Side-chain chemistry of an antibody Fv against a bacterial methyltransferase-type DNA-binding domain

The target was a bacterial methylated-DNA-[protein]-cysteine S-methyltransferase DNA binding domain-containing protein: MVDQDVLVERVLRAVEQVPPGRVVSYGDLAGLVGIGPRQVGSLMRHWGANVAWWRVTNHAGDFPADLLARARPHWEREGIEVKPNGLGCRIAAYRVDLEQLARDYACATDGLGGSDTAG

The starting Fv was: VH: QVQLVQSGAEVKKPGASVKVSCKASGYTFTHAIINWVRQATGQGLEWMGWMYPMDGQTGYAQKFQGRVTMTRNTSISTAYMELSSLRSEDTAVYYCAREEEPILFLPDLGMDVWGQGTTVTVSS VL: QSVLTQPPSVSAAPGQKVTISCSGSSSNIGIWDVYWYQQLPGTAPKLLIYSNNNRPSGIPDRFSGSKSGTSATLGITGLQTGDEADYYCGTNDSSLLTSLVFGGGTKLTVL

The predicted pose of the binder on its target:
Amino acid sequence: MVDQDVLVERVLRAVEQVPPGRVVSYGDLAGLVGIGPRQVGSLMRHWGANVAWWRVTNHAGDFPADLLARARPHWEREGIEVKPNGLGCRIAAYRVDLEQLARDYACATDGLGGSDTAG
Amino acid sequence: QVQLVQSGAEVKKPGASVKVSCKASGYTFTHAIINWVRQATGQGLEWMGWMYPMDGQTGYAQKFQGRVTMTRNTSISTAYMELSSLRSEDTAVYYCAREEEPILFLPDLGMDVWGQGTTVTVSS
Amino acid sequence: QSVLTQPPSVSAAPGQKVTISCSGSSSNIGIWDVYWYQQLPGTAPKLLIYSNNNRPSGIPDRFSGSKSGTSATLGITGLQTGDEADYYCGTNDSSLLTSLVFGGGTKLTVL
């Protein structure tokens, strides 16, 4: 059993390790932290405003229109281009190096309890 | 309108495998999660796992690890669930259900569209 | 065995109010949103309440949900005979990797 505070901290620290110009999907984060994508989504809904949430997309690299509008200034600054259909970015082009993310995440969460899975 | 249509009833012997299909329409198939849930006669709902059609990523309930495989064919918007080494206890109605991927800062809708169910009977 | 505990059955007369409870733990309802599903006889489940207290389009406002601590409640007012169904709560569980869990179900009878 894992405290909510520890799970929140694991997800937020994972997002903090995604460098500017890179993105990660909810599924990628779920695999890294060792929880389900719905669980990642719920934690990001309640707590994600304080991290670089514009680097966290669905599997297609998409946001709904309102969120995309909010993400665009960040994406422009970081060099993430909107794909031709206008729904998000080409996630394959911008996906973070998941092996490096796993190493950085392990370092950033050293000393926290809970589940921990490399991607 | 969003719809999931499943394959027909199956009768299997113990030790066999079954593969149930779930054809999606009315939405972009690759942009939502497909869950599989089963229900034995007179019993409750039991979640089996999820699958992302975009890349085929899956997560299985521990009870079914090693026996279940969830796949898809994106060109025909169809998801599949295959359960191997069948036992009489696997007799159930099997449902596919759509769940939209999480949307940052919005409530999750859960399994908002369900298939009609596929009855699988395992008997000698 | 169900991780989430629901009463096996509840009953009430047409026009009355009923509540259906769903008891869990700190690893599920205590930290995750609760969903409710209605299953009419011979049909697939249907989403009734999502994220604790929200109704999908087409669900009348006499259906309501709430959550407090490690318990959730489905409320139904103005009962109709068409409400006779099985009702399931569902949520995530932190003690199980990538798992969704359901309650055992509650059969509602409208007498």

The site centred on the target helix running from P37 to A49. Heavy CDR-H3 lay against it and reached Y26, W53 and L67, while CDR-H2 met P37 and the loop residue H59. Light CDR-L1 covered Q39, S42, L43 and R45, plus Q4 near the target's N-terminus.

Binder residues are marked heavy or light and numbered sequentially along each chain; unmarked residues belong to the target. All structures and effects on binding here were computed predictions, not measurements.

1. Light I31F changed a CDR-L1 isoleucine that rested against Q4. The result was a large predicted gain, and the variant became the current lead. The phenylalanine kept Q4 and reached L43, light W32 picked up L7, and both light S94 and the light S26 backbone hydrogen-bonded to Q4. The larger ring probably filled hydrophobic space between the target helices and settled the surrounding loops.

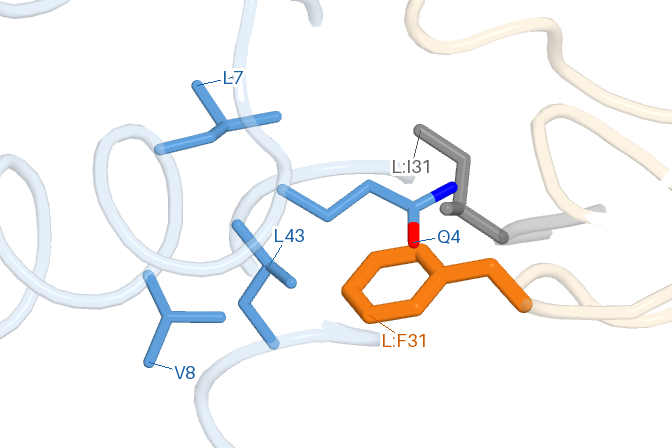
Light I31F near target Q4, L7, V8 and L43, with the old side chain gray, the new one orange and target residues blue. Only one of the repeated predictions is pictured each time, with dashes for its possible hydrogen bonds; a bond that most other predictions lack is treated as absent in the text.

2. Heavy M54Y replaced a CDR-H2 methionine lying against H59. Predicted binding hardly moved, so the mutation was dropped. Tyrosine met the same histidine, and its ring apparently added nothing useful.

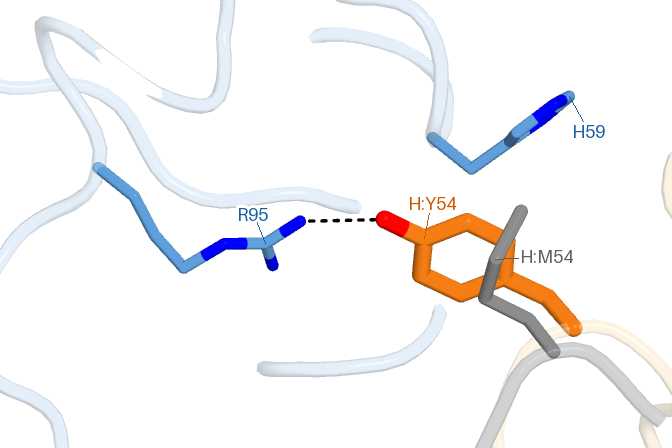
Heavy M54Y with target H59 and R95.

3. Heavy P102R put arginine in place of a CDR-H3 proline nestled among Y26, P37 and G41. This variant was expected to be a weaker binder and was set aside. Arginine only grazed Y26, and new contacts elsewhere with F63, P64 and V8 did not compensate. The spot likely suited a compact residue that also restrained the loop.

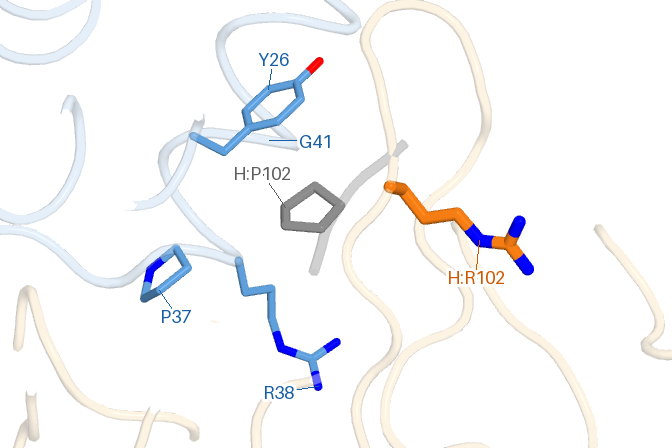
Heavy P102R among target Y26, P37, R38 and G41.

4. Heavy H31Y altered a CDR-H1 histidine with no consistent target contact. There was no clear predicted gain or loss, and the current lead stayed. Tyrosine did reach H59, a reminder that an added contact need not improve a design.

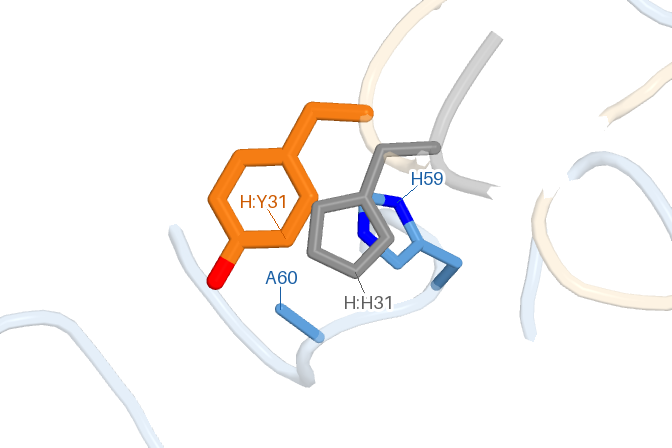
Heavy H31Y beside target H59 and A60.

5. Light D33E lengthened the CDR-L1 acid that formed a salt bridge with R45. It gave a predicted gain and was carried forward. Glutamate kept the bridge and added hydrogen bonds to S42 and H46, so its extra reach may have helped in this background.

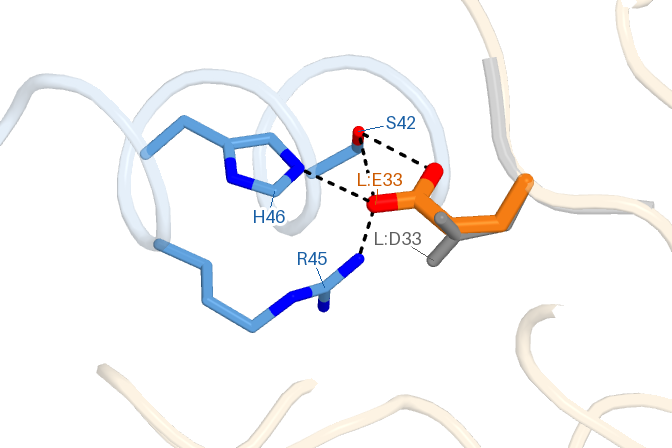
Light D33E with target S42, R45 and H46.

6. Heavy Y52L + light W32F changed a CDR-H2 tyrosine touching G27 and H59, and a CDR-L1 tryptophan spanning L7, Q39, S42 and L43. The pair brought a predicted loss and was not kept. Leucine found no stable partner, while phenylalanine retained only Q39 and S42. Uncovering hydrophobic L7 and L43 was a plausible cost, though the trial did not separate the mutations.

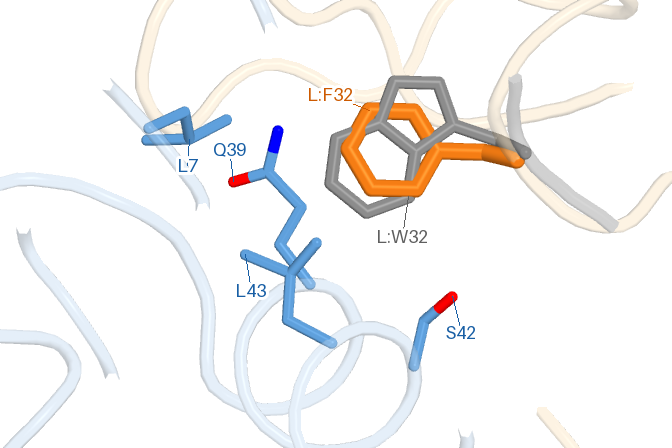
Light W32F with target L7, Q39, S42 and L43.

7. Heavy M54H + light L100D replaced the methionine, then against H59 and A60, and a CDR-L3 leucine that just brushed R38. Expected to be a stronger binder, this variant became the current lead. Histidine kept the H59 contact, and aspartate formed a salt bridge with R38. Heavy H31 also met H59, and heavy Q57 hydrogen-bonded to the G27 and G31 backbones. Pairing the arginine's charge was an appealing explanation, but either mutation could have contributed.

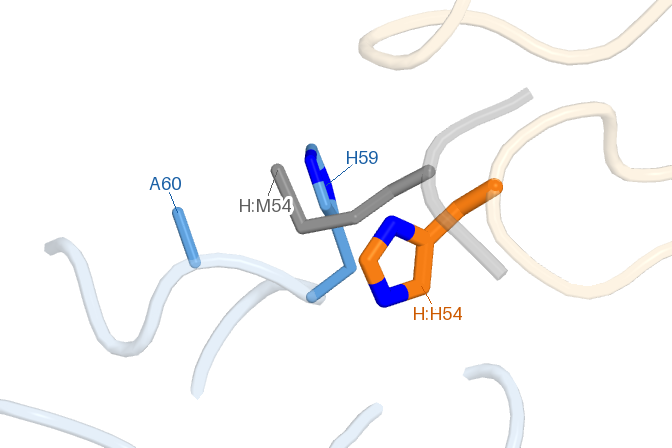
Heavy M54H beside target H59 and A60.

8. Heavy I103Q made a CDR-H3 position resting on P64 polar. The prediction was essentially unchanged, and isoleucine stayed. Glutamine still lay against P64, suggesting that this contact did not require a strictly hydrophobic side chain.

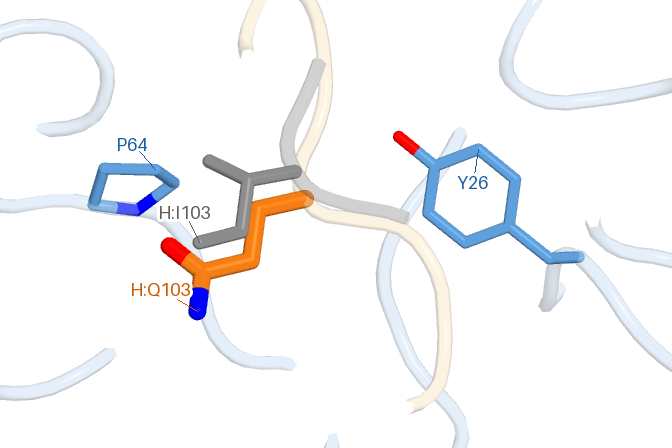
Heavy I103Q near target Y26 and P64.

9. Heavy T30I swapped a CDR-H1 threonine at the fringe of H59. Predicted binding stayed level, so it was not adopted. Isoleucine remained just as peripheral, and a new hydrogen bond from heavy H31 to H59 brought no evident benefit.

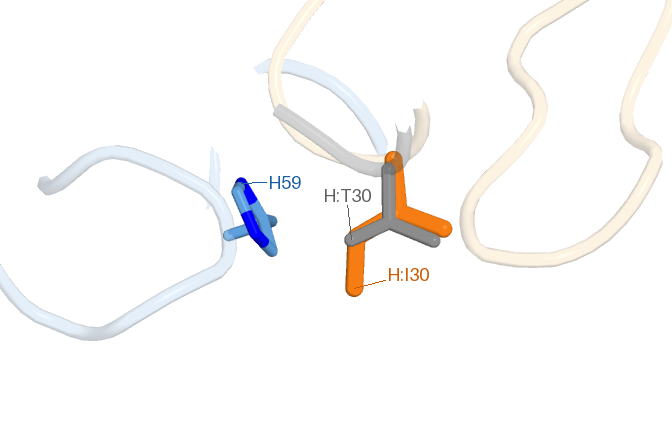
Heavy T30I with target H59.

10. Heavy L106V + heavy D108G shrank a CDR-H3 leucine that skimmed R45 and removed an aspartate side chain lying against R38. The variant was expected to bind about as well as the current lead, which was retained. Valine still skimmed R45, while glycine lost R38. Neither original side chain seemed essential.

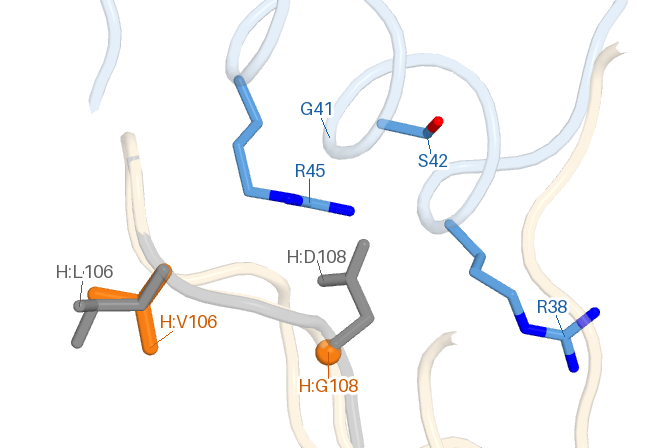
Heavy L106V + heavy D108G along target R38, G41, S42 and R45.

11. Heavy E101R + light F31L + light S51G involved three loops. The CDR-H3 glutamate had touched N58 and hydrogen-bonded to the backbone and side chain of H59, the phenylalanine had covered Q4 and L43, and the CDR-L2 serine had no regular partner. A large predicted loss ruled the variant out. It could not be placed reliably on the target, so its contacts offered no explanation. Charge reversal near H59 and removal of the ring were both reasonable suspects.

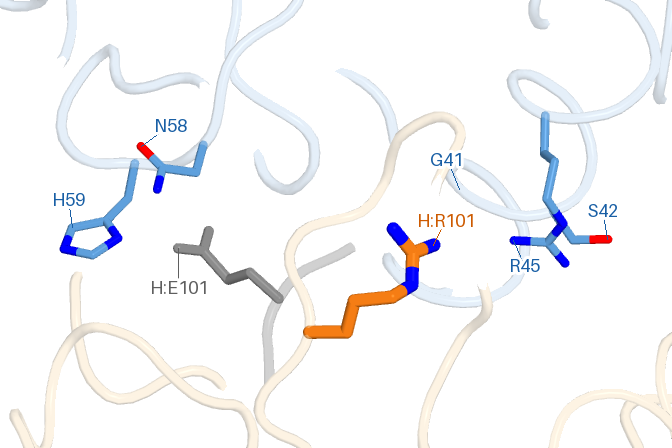
Heavy E101R, overlaid on the earlier design's pose, with target G41, S42, R45, N58 and H59.

12. Heavy I33L + heavy L104K changed a CDR-H1 isoleucine on P37 and a CDR-H3 leucine set among Y26, M44, W53 and L67. The combination was expected to be a weaker binder and was discarded. Heavy L33 still met P37. Lysine preserved the backbone hydrogen bond to Y26 and added one to the M44 backbone, but no longer packed against Y26 or L67. A charge in this hydrophobic patch was the likelier problem, although it was not tested alone.

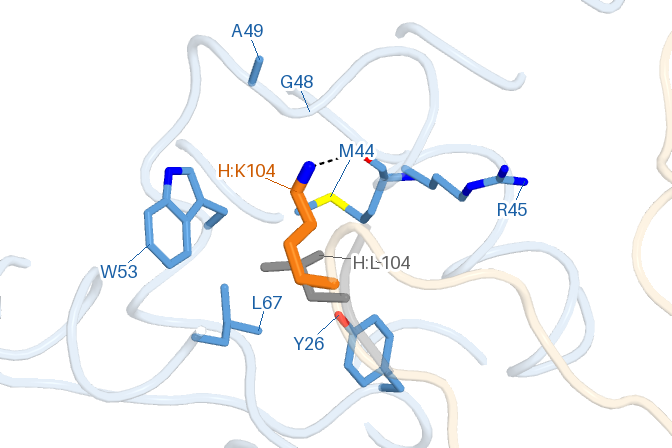
Heavy L104K among target Y26, M44, G48, W53 and L67.

13. Heavy G110V added a side chain to a CDR-H3 glycine that scarcely reached R38. The predicted effect was neutral, and glycine remained. Valine leaned on R38 and heavy Y52 gained P37, but heavy Q57 lost its hydrogen bond to G31, so the changes may have cancelled.

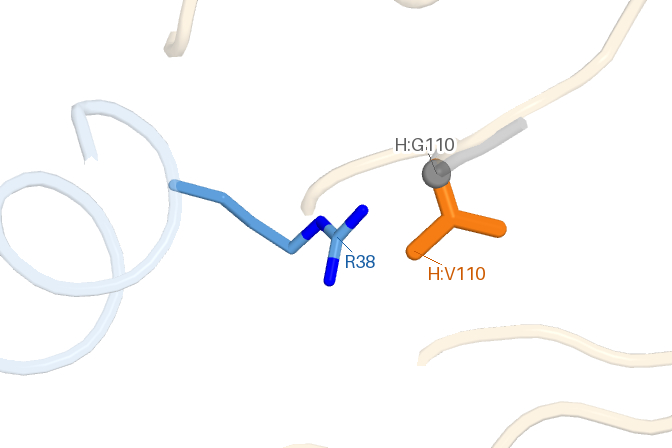
Heavy G110V beside target R38.

14. Heavy Y52L + heavy L106E + heavy D108N revisited the tyrosine on G27 and H59, the leucine near R45 and the aspartate against R38. Together they produced a predicted gain and were carried forward. Heavy L52 now rested on P37, glutamate lightly touched R45 and P64, and asparagine added a hydrogen bond to the R38 backbone. An amide can donate such a bond where a carboxylate cannot, and an acid near R45 might also have helped, but no single mutation could be credited. Since heavy Y52L was acceptable here, light W32F became the likelier cause in trial 6.

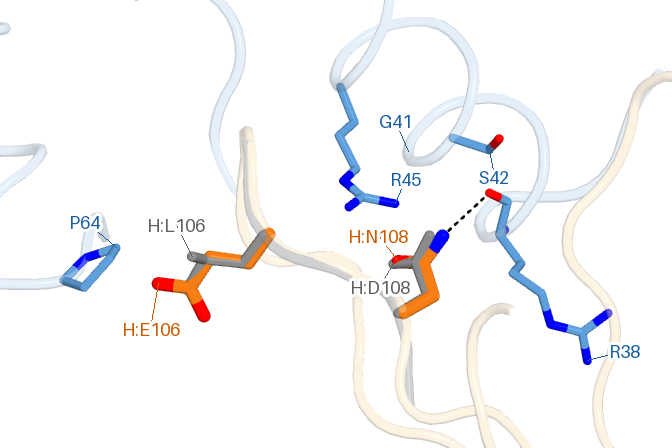
Heavy L106E + heavy D108N with target R38, G41, S42, R45 and P64.

15. Light S27D placed an acid at a CDR-L1 position in marginal contact with Q4. Expected binding was much the same, and serine was kept. Aspartate engaged Q4 no more closely, probably because it sat at the rim of the site.

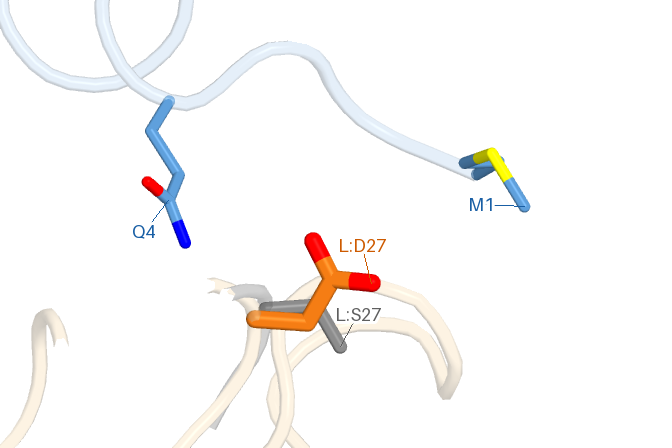
Light S27D near target M1 and Q4.

16. Light E33D restored the starting residue where glutamate had bonded to S42 and paired with R45. Neither a gain nor a loss was predicted, so the current lead stood. Aspartate gave up S42 but held the salt bridge. Read with trial 5, this suggested that the value of the longer acid depended on the rest of the interface.

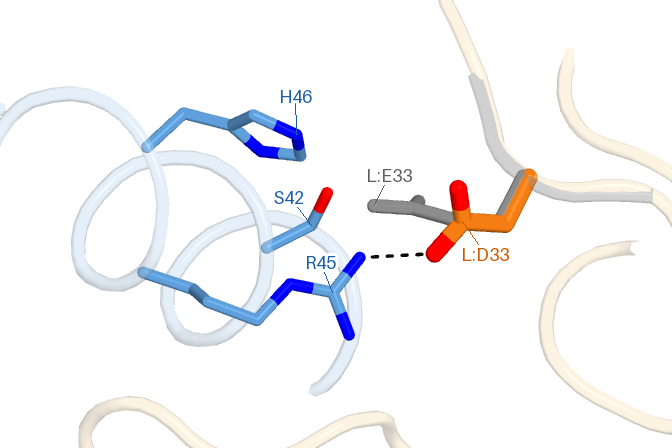
Light E33D with target S42, R45 and H46.

17. Heavy H31D + light N92T replaced the histidine against H59 and a CDR-L3 asparagine against Q39. Predicted binding was comparable, and neither was adopted. Aspartate hydrogen-bonded to H59 and threonine to Q39, but these bonds may merely have replaced ones made with water.

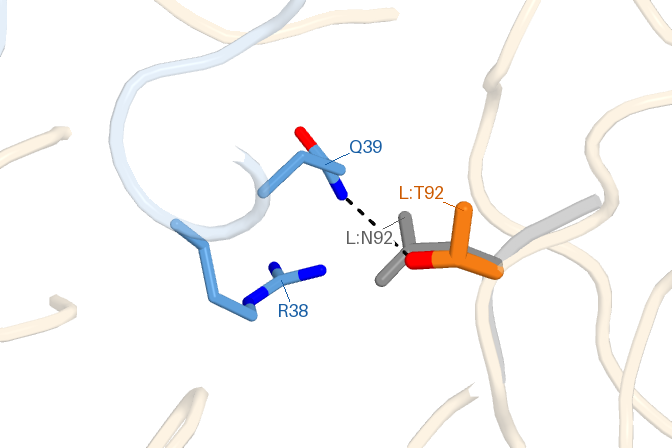
Light N92T beside target R38 and Q39.

The best design overall came from trial 14 and carried heavy Y52L + M54H + L106E + D108N with light I31F + D33E + L100D. It was expected to be a much stronger binder than the start, and its interface was modelled with confidence.

Its sequence was: VH: QVQLVQSGAEVKKPGASVKVSCKASGYTFTHAIINWVRQATGQGLEWMGWMLPHDGQTGYAQKFQGRVTMTRNTSISTAYMELSSLRSEDTAVYYCAREEEPILFEPNLGMDVWGQGTTVTVSS VL: QSVLTQPPSVSAAPGQKVTISCSGSSSNIGFWEVYWYQQLPGTAPKLLIYSNNNRPSGIPDRFSGSKSGTSATLGITGLQTGDEADYYCGTNDSSLLTSDVFGGGTKLTVL

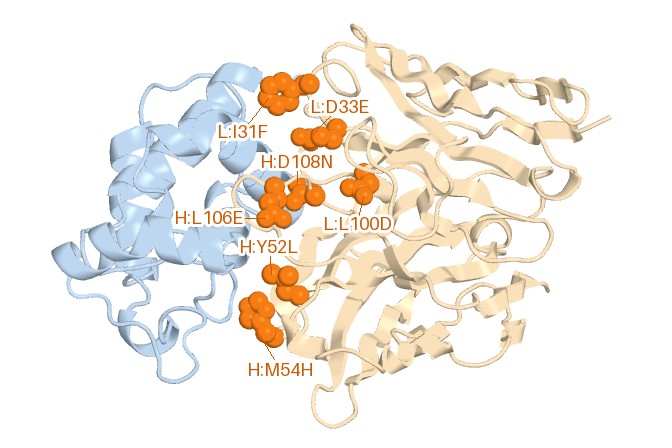
The whole final complex, with the target pale blue, the binder pale orange and side chains that differ from the start as orange spheres.

The predictions favored broad hydrophobic coverage of the target's helices. That meant aromatic light F31 and W32 over Q4, L7 and L43, compact heavy P102 against Y26, P37 and G41, and nonpolar heavy L104 and F105 around M44, W53 and L67, although heavy F105 was never varied.

They also favored acids facing the target's arginines, with heavy E99 and light D100 at R38 and either acid at light position 33 for R45. Heavy E101 hydrogen-bonded to H59, and heavy N108 to the R38 backbone. Extra bulk or hydrogen bonds at the rim made little predicted difference. The changes to avoid were long, positively charged side chains at heavy positions 101, 102 and 104, and smaller residues at light positions 31 and 32, though of those mutations only heavy P102R was tested alone.